A phenylalanine on a helix, with acidic residues close by, is the landmark of this site on the UPF0122 protein FEZ08_09760, from the Terrabacteria group. The binder is a nanobody (VHH). All structures and binding changes here come from computation, and none is confirmed by measurement.

Target: MEKKVRLISLYELYQQLFTEKQQAYFEEYYFEDLSLAEIAENHQVSRNAVHDQVKKVEHGLETYEAKLGMLEMAMTYEQLLEKIYAAESLETVKALLDEARIEVEVTIGRD

Starting nanobody: DVQLQASGGGSVQAGGSLRLSCVASQNILSFLWIGWYRQVPGSQRERVALINRLTEYYAGSVEGRFTISRDNAKNSIYLQMNNLKPEDSAVYYCRAESGDSYWGQGTQVTVSS

Backbone model:
Amino acid sequence: MEKKVRLISLYELYQQLFTEKQQAYFEEYYFEDLSLAEIAENHQVSRNAVHDQVKKVEHGLETYEAKLGMLEMAMTYEQLLEKIYAAESLETVKALLDEARIEVEVTIGRD
Amino acid sequence: DVQLQASGGGSVQAGGSLRLSCVASQNILSFLWIGWYRQVPGSQRERVALINRLTEYYAGSVEGRFTISRDNAKNSIYLQMNNLKPEDSAVYYCRAESGDSYWGQGTQVTVSS
Repeated sequence: MEKKVRLISLYELYQQLFTEKQQAYFEEYYFEDLSLAEIAENHQVSRNAVHDQVKKVEHGLETYEAKLGMLEMAMTYEQLLEKIYAAESLETVKALLDEARIEVEVTIGRD
Repeated sequence: DVQLQASGGGSVQAGGSLRLSCVASQNILSFLWIGWYRQVPGSQRERVALINRLTEYYAGSVEGRFTISRDNAKNSIYLQMNNLKPEDSAVYYCRAESGDSYWGQGTQVTVSS
């Protein structure tokens, strides 16, 4: 369950970095709930060839995340937005935004 | 439990348009993705269109003709179906994914030539 959730979330971010064939196999497996055998039949390839490509996508997703951190960044922004929506005062909202601004300035550049 | 209710199906002539709606019992942003599948009797359900936080996914056969959209305030998604073809005739299902899959009841779309 947690692995599937993570892989789908990573795919949302990195899907365009994969070939059209890799995208098709991953989407058929995870979005359309087709078995490896069904995918293999549809594309006239071996089940092992489909399995290997799906695994390459899974590994590639984790490699891209390890290097680029887009999911971690998206989760950080989502948590910030949730806190802002839950804030009961403009002062709290401004404090949250000030913390986020400082973190960005530290990450990108120096003042 | 998550409940999904699809509506908006009907009969149209080829070239016509329909708009499907799906209402969820909870905030649709809480799903990994939500969207539309369709099924012709005797065939497997096939993906039509999905939407998540960042991206829309379309089946190749509907790309450029169908548009998925959402209204977060109404916990709803929509499928605008333009330039309908007889091969688009099917029962259309709303599906949401959160790690577990949830399916709505289908709505029939019939396109006559």

Numbering runs sequentially along each chain rather than by an antibody scheme, and mutations always refer to the binder. At the start, binder W33, L50 and Y57 lie against that phenylalanine, target F31, while binder Y37 and R95 hydrogen-bond to its backbone. CDR2 meets target E12, and framework R47 pairs with target E27 and E32. This design is the first lead, and each candidate is built on and compared with the current lead.

When it comes to N52L in CDR2, predicted binding gets much better. The asparagine hydrogen-bonds to target E12. Leucine gives up that bond but packs against both E12 and F31, and binder T55 now engages E12 through backbone and side chain. A nonpolar residue probably fits better beside the aromatic ring, with T55 taking over the polar role. This candidate becomes the current lead.

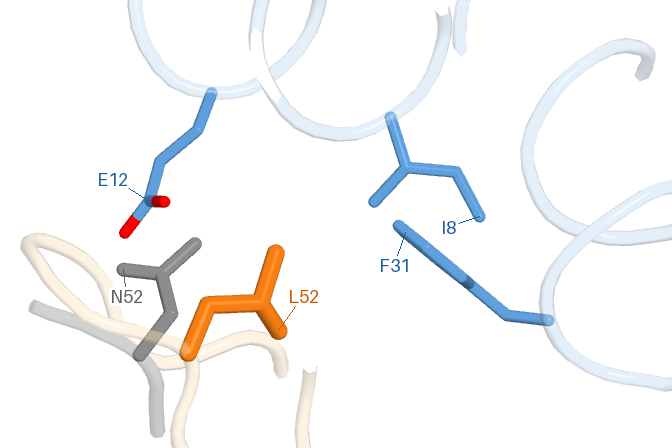
N52L with target I8, E12 and F31, showing the old side chain in gray, the new one in orange and target residues in blue. The close-ups each come from a single predicted structure, whose polar contacts are dashed; only those that persist from model to model count as bonds in the text.

With L50F+L52Y, the nanobody is predicted to bind far more loosely. Both CDR2 leucines normally touch target F31, and with aromatic rings in their place no reliable pose emerges. Crowding is plausible, though neither mutation can be singled out.

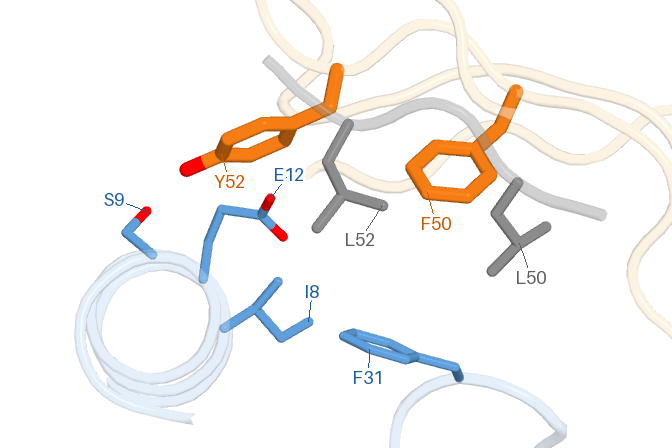
L50F+L52Y with target I8, S9, E12 and F31.

Taken on its own, R95T in CDR3 appears to strongly disfavor binding in the prediction. Arginine bonds to the backbone of target F31 and forms a salt bridge with target D33. Threonine, short and uncharged, holds no lasting contact. Those links evidently outweigh the arginine's awkward proximity to the positive target K4.

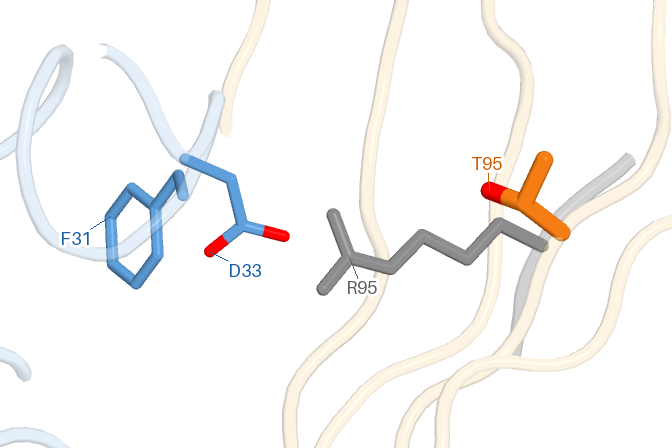
R95T with target F31 and D33.

The computed outcome of R53I+Y57M is essentially no change. Isoleucine keeps the backbone bond to target E12 but loses the salt bridge to target E78. Methionine still touches target Y11 and F31, while the tyrosine's contacts with target Q15 and E27 go. These CDR2 side chains seem to have some latitude, and the lead stays.

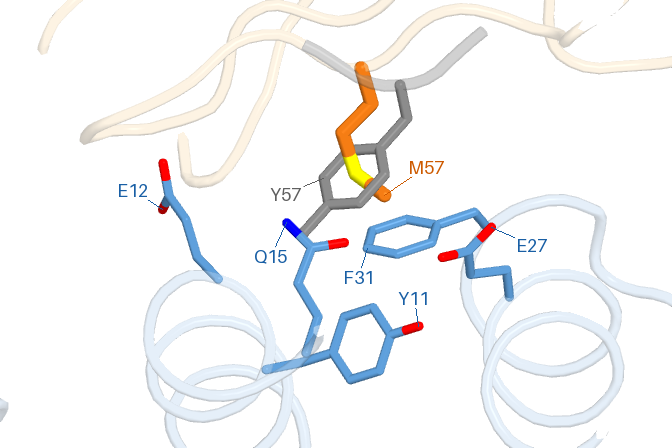
Y57M with target Y11, E12, Q15, E27 and F31.

Following W33Y+L52Y, the modelled complex is far less stable. Binder W33 in CDR1 rests on target I8 and F31, and L52 on target E12 and F31, but the candidate has no dependable placement. Both poorly placed candidates so far carry L52Y, which casts suspicion on it without isolating it.

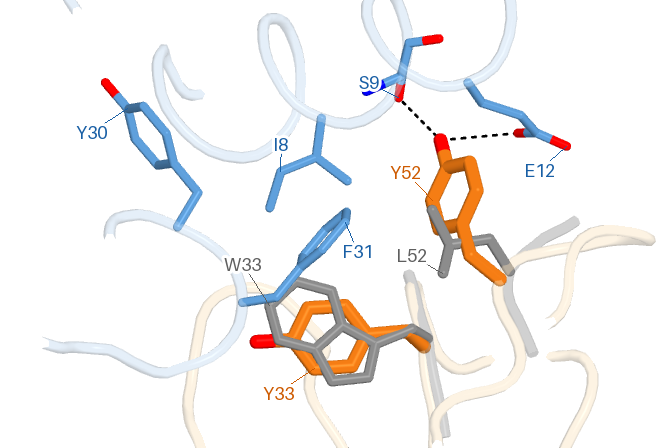
W33Y+L52Y with target I8, S9, E12, Y30 and F31.

Against the current lead, L32I+R95L sharply lowers predicted affinity. Binder L32 in CDR1 covers target V5 and I8, and the candidate's pose is too uncertain to show whether isoleucine does likewise. Leucine at 95 cannot supply the arginine's polar bonds, which could be explanation enough.

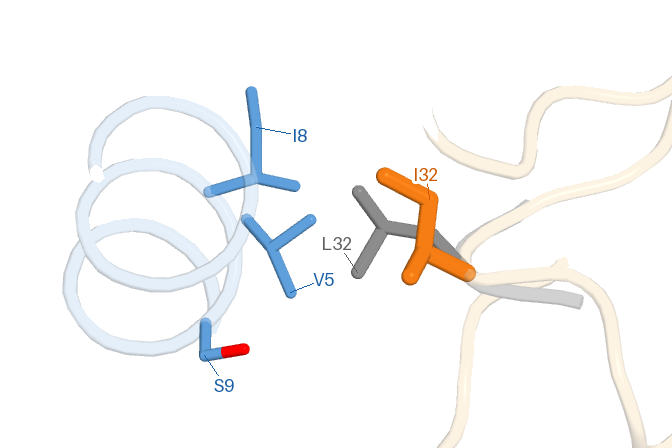
L32I with target V5, I8 and S9.

As for L54R in CDR2, predicted binding stays about where it is. Arginine keeps the backbone bond and packing with target E12 and adds a salt bridge to it, but loses the leucine's contact with target L13. Gain and loss may cancel, and the mutation is not kept.

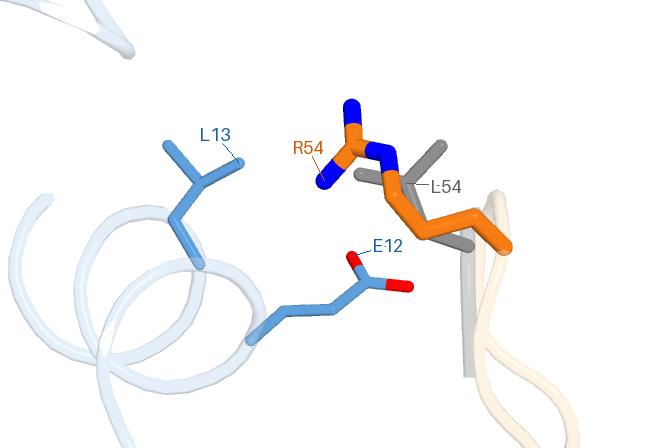
L54R with target E12 and L13.

With L54M+G99A, the nanobody is expected to bind much like the current lead. Methionine reproduces the leucine's contacts with target E12 and L13. In CDR3, G99 only grazes target E2 and alanine makes no steady contact, while binder E97 gains packing against target K4. The lead is unchanged.

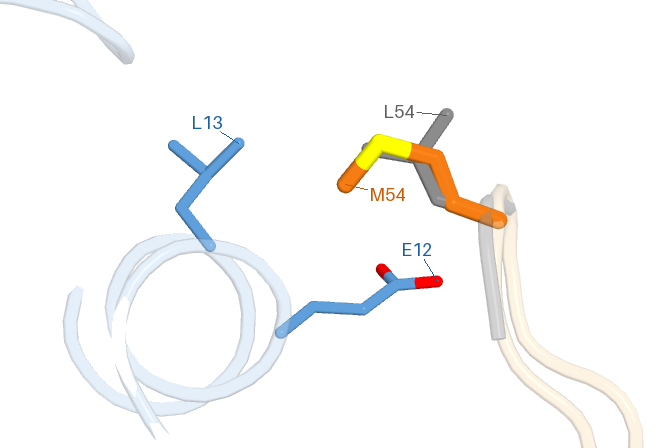
L54M with target E12 and L13.

Taken together, L32F+R53S appears to disfavor binding in the model. Phenylalanine keeps target V5 but loses I8, and serine drops the salt bridge to target E78. That bridge also disappears in the neutral R53I+Y57M, so the lost I8 packing is the likelier cause, though this remains an inference.

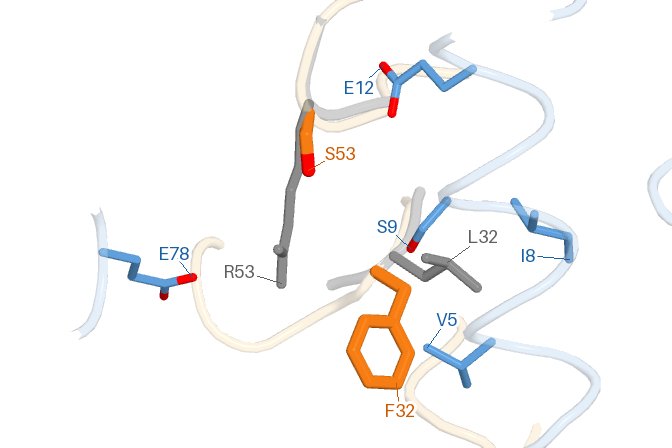
L32F+R53S with target V5, I8, S9, E12 and E78.

The predicted outcome of L50R+R95S is a large loss. No trustworthy pose is found. A charge replaces the leucine against target F31, and serine is probably too short for the arginine's links to target F31 and D33. Either could be costly.

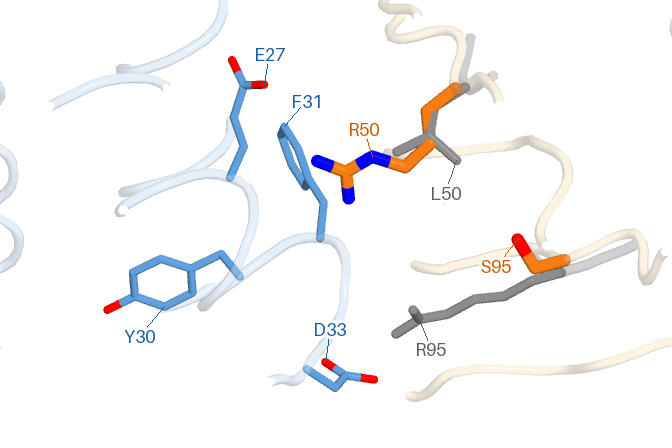
L50R+R95S laid onto the earlier design's pose, with target E27, Y30, F31 and D33.

Following R95K, the computed complex is less stable. Lysine preserves the salt bridge to target D33 but not the hydrogen bond to the target F31 backbone. The loss is milder than with threonine, suggesting that charge does part of the job and arginine's broad guanidinium group does the rest.

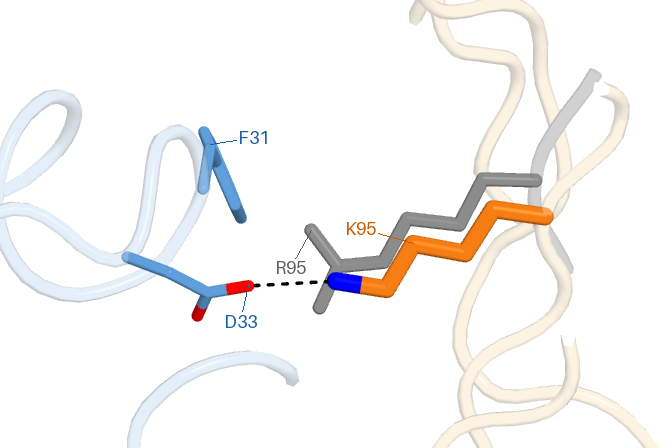
R95K with target F31 and D33.

Relative to the current lead, L52H+S98N greatly lowers predicted affinity. The model cannot place this candidate with confidence. Binder S98 in CDR3 only brushes target V5, so the likelier cause is a polar ring replacing the leucine between target E12 and F31.

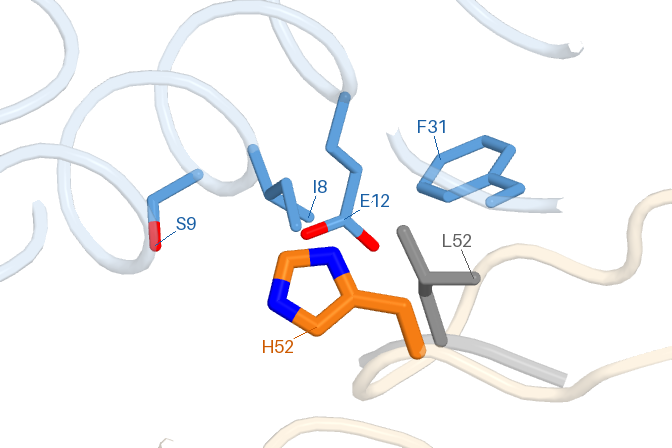
L52H+S98N is shown at binder position 52, with target I8, S9, E12 and F31.

When it comes to W33Y+Y57N, predicted binding gets better. Tyrosine at 33 keeps the tryptophan's packing on target I8 and F31. Asparagine at 57 gives up the old packing and the hydrogen bond to target Q15, and only skims target Q15, E27 and F31. The contacts do not explain the gain, and neither mutation is isolated. Both pass into the current lead, and this result points further to L52Y as the problem in W33Y+L52Y.

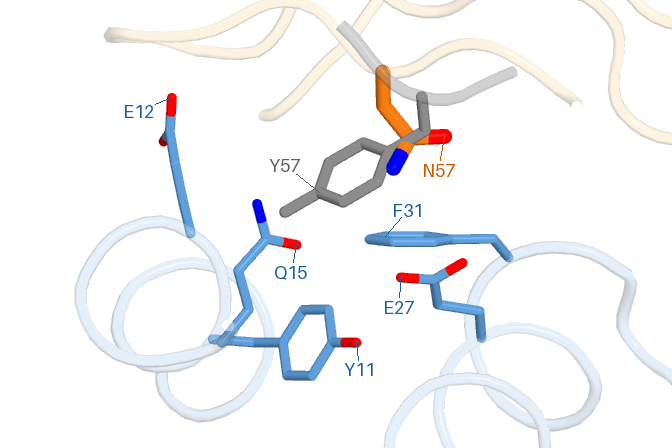
Y57N with target Y11, E12, Q15, E27 and F31.

With the reversion L52N, the nanobody is predicted to bind far more loosely. Either residue packs against target E12, but with asparagine, binder T55 loses its hydrogen bonds and packing there. Since L52 no longer packs on target F31 in this lead, its value seems to lie largely in positioning T55.

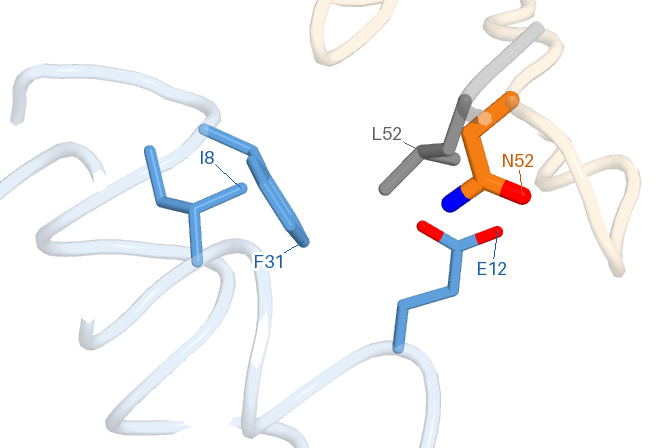
L52N with target I8, E12 and F31.

As a pair, Y33F+L52N appears to strongly disfavor binding in the prediction. Phenylalanine retains the contacts with target I8 and F31, and binder R47 gains packing on target E27, but T55 again lets go of target E12. L52N alone produces a large loss, so little can be concluded about Y33F.

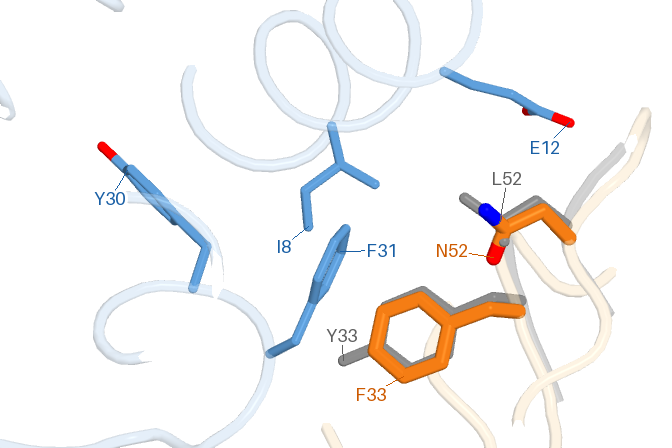
Y33F+L52N with target I8, E12, Y30 and F31.

The modelled outcome of Y33I+R95H is a large loss. Isoleucine reaches target I8 but not F31, and histidine maintains none of the arginine's contacts. Binder N57 moves against target F31, apparently without making up for the two lost holds on that residue.

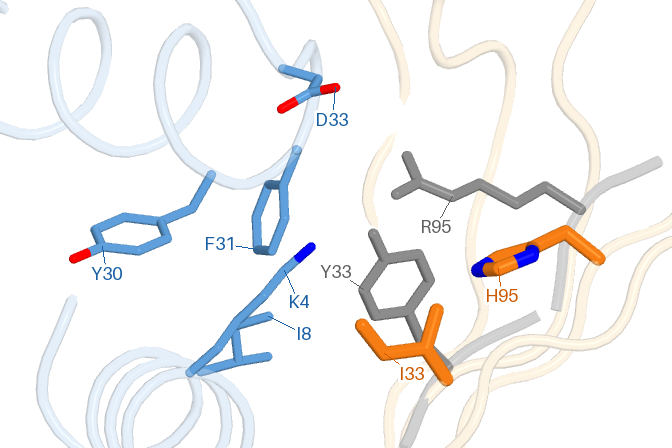
Y33I+R95H with target K4, I8, Y30, F31 and D33.

Following L54R+E97W, the predicted complex is more stable. R54 now forms salt bridges with target E12 and E78 and packs against target A74. In CDR3, tryptophan trades the glutamate's salt bridge with target K4 for packing across K4, V5 and I8. Binder N57 gains a hydrogen bond to target E27, R47 packs against the same residue, and R95 is no longer close to target K4. L54R alone is neutral on an earlier lead, which hints at the tryptophan, but R54 has additional partners here, so credit stays with the pair. This candidate becomes the current lead.

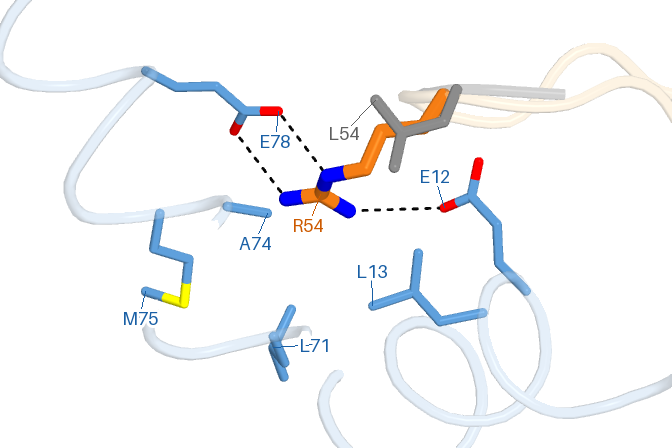
L54R with target E12, L13, L71, A74, M75 and E78.

With the current lead as the baseline, L32V+Y33D steeply lowers predicted affinity. Valine still covers target V5 and I8, whereas aspartate loses target F31 and hardly reaches I8. A small, charged residue on this nonpolar patch is the probable cause, and the pair is dropped.

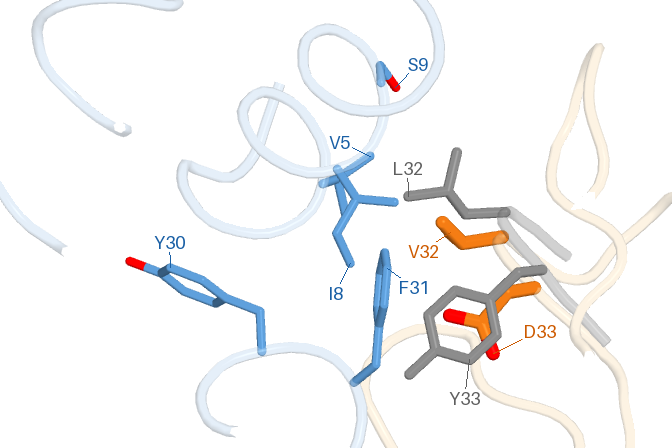
L32V+Y33D with target V5, I8, S9, Y30 and F31.

The best design overall carries W33Y+N52L+L54R+Y57N+E97W. It is predicted to bind far better than the starting nanobody, with a confidently modelled interface.

Final nanobody: DVQLQASGGGSVQAGGSLRLSCVASQNILSFLYIGWYRQVPGSQRERVALILRRTENYAGSVEGRFTISRDNAKNSIYLQMNNLKPEDSAVYYCRAWSGDSYWGQGTQVTVSS

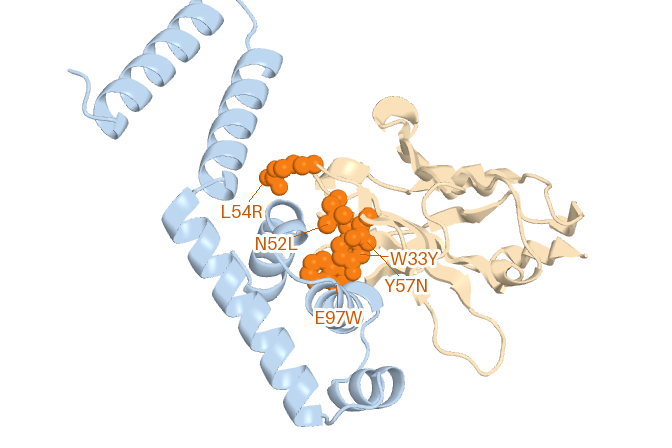
The whole final complex, with the target in pale blue, the binder in pale orange and side chains that differ from the start as orange spheres.

For this target, the predictions favor nonpolar cover over target V5, I8 and F31, surrounded by polar partners for the acidic residues. On the binder, that means leucine at 32 and 50, an aromatic residue at 33, and leucine at 52, which appears to let T55 bond to target E12. Arginine is preferred at 95, where it holds both the target F31 backbone and target D33. Framework Y37 and R47 also contact target F31, and R47 pairs with target E27 and E32, though neither is varied here.

Binder positions 53, 54 and 57 look more tolerant, and the predictions favor R54 together with W97, and N57 together with Y33. They argue against replacing R95, even with lysine, and against asparagine at 52. On the less direct evidence of paired mutations, they also disfavor rings at 52, bulk or charge at 50, phenylalanine at 32, and residues at 33 that cannot reach target F31.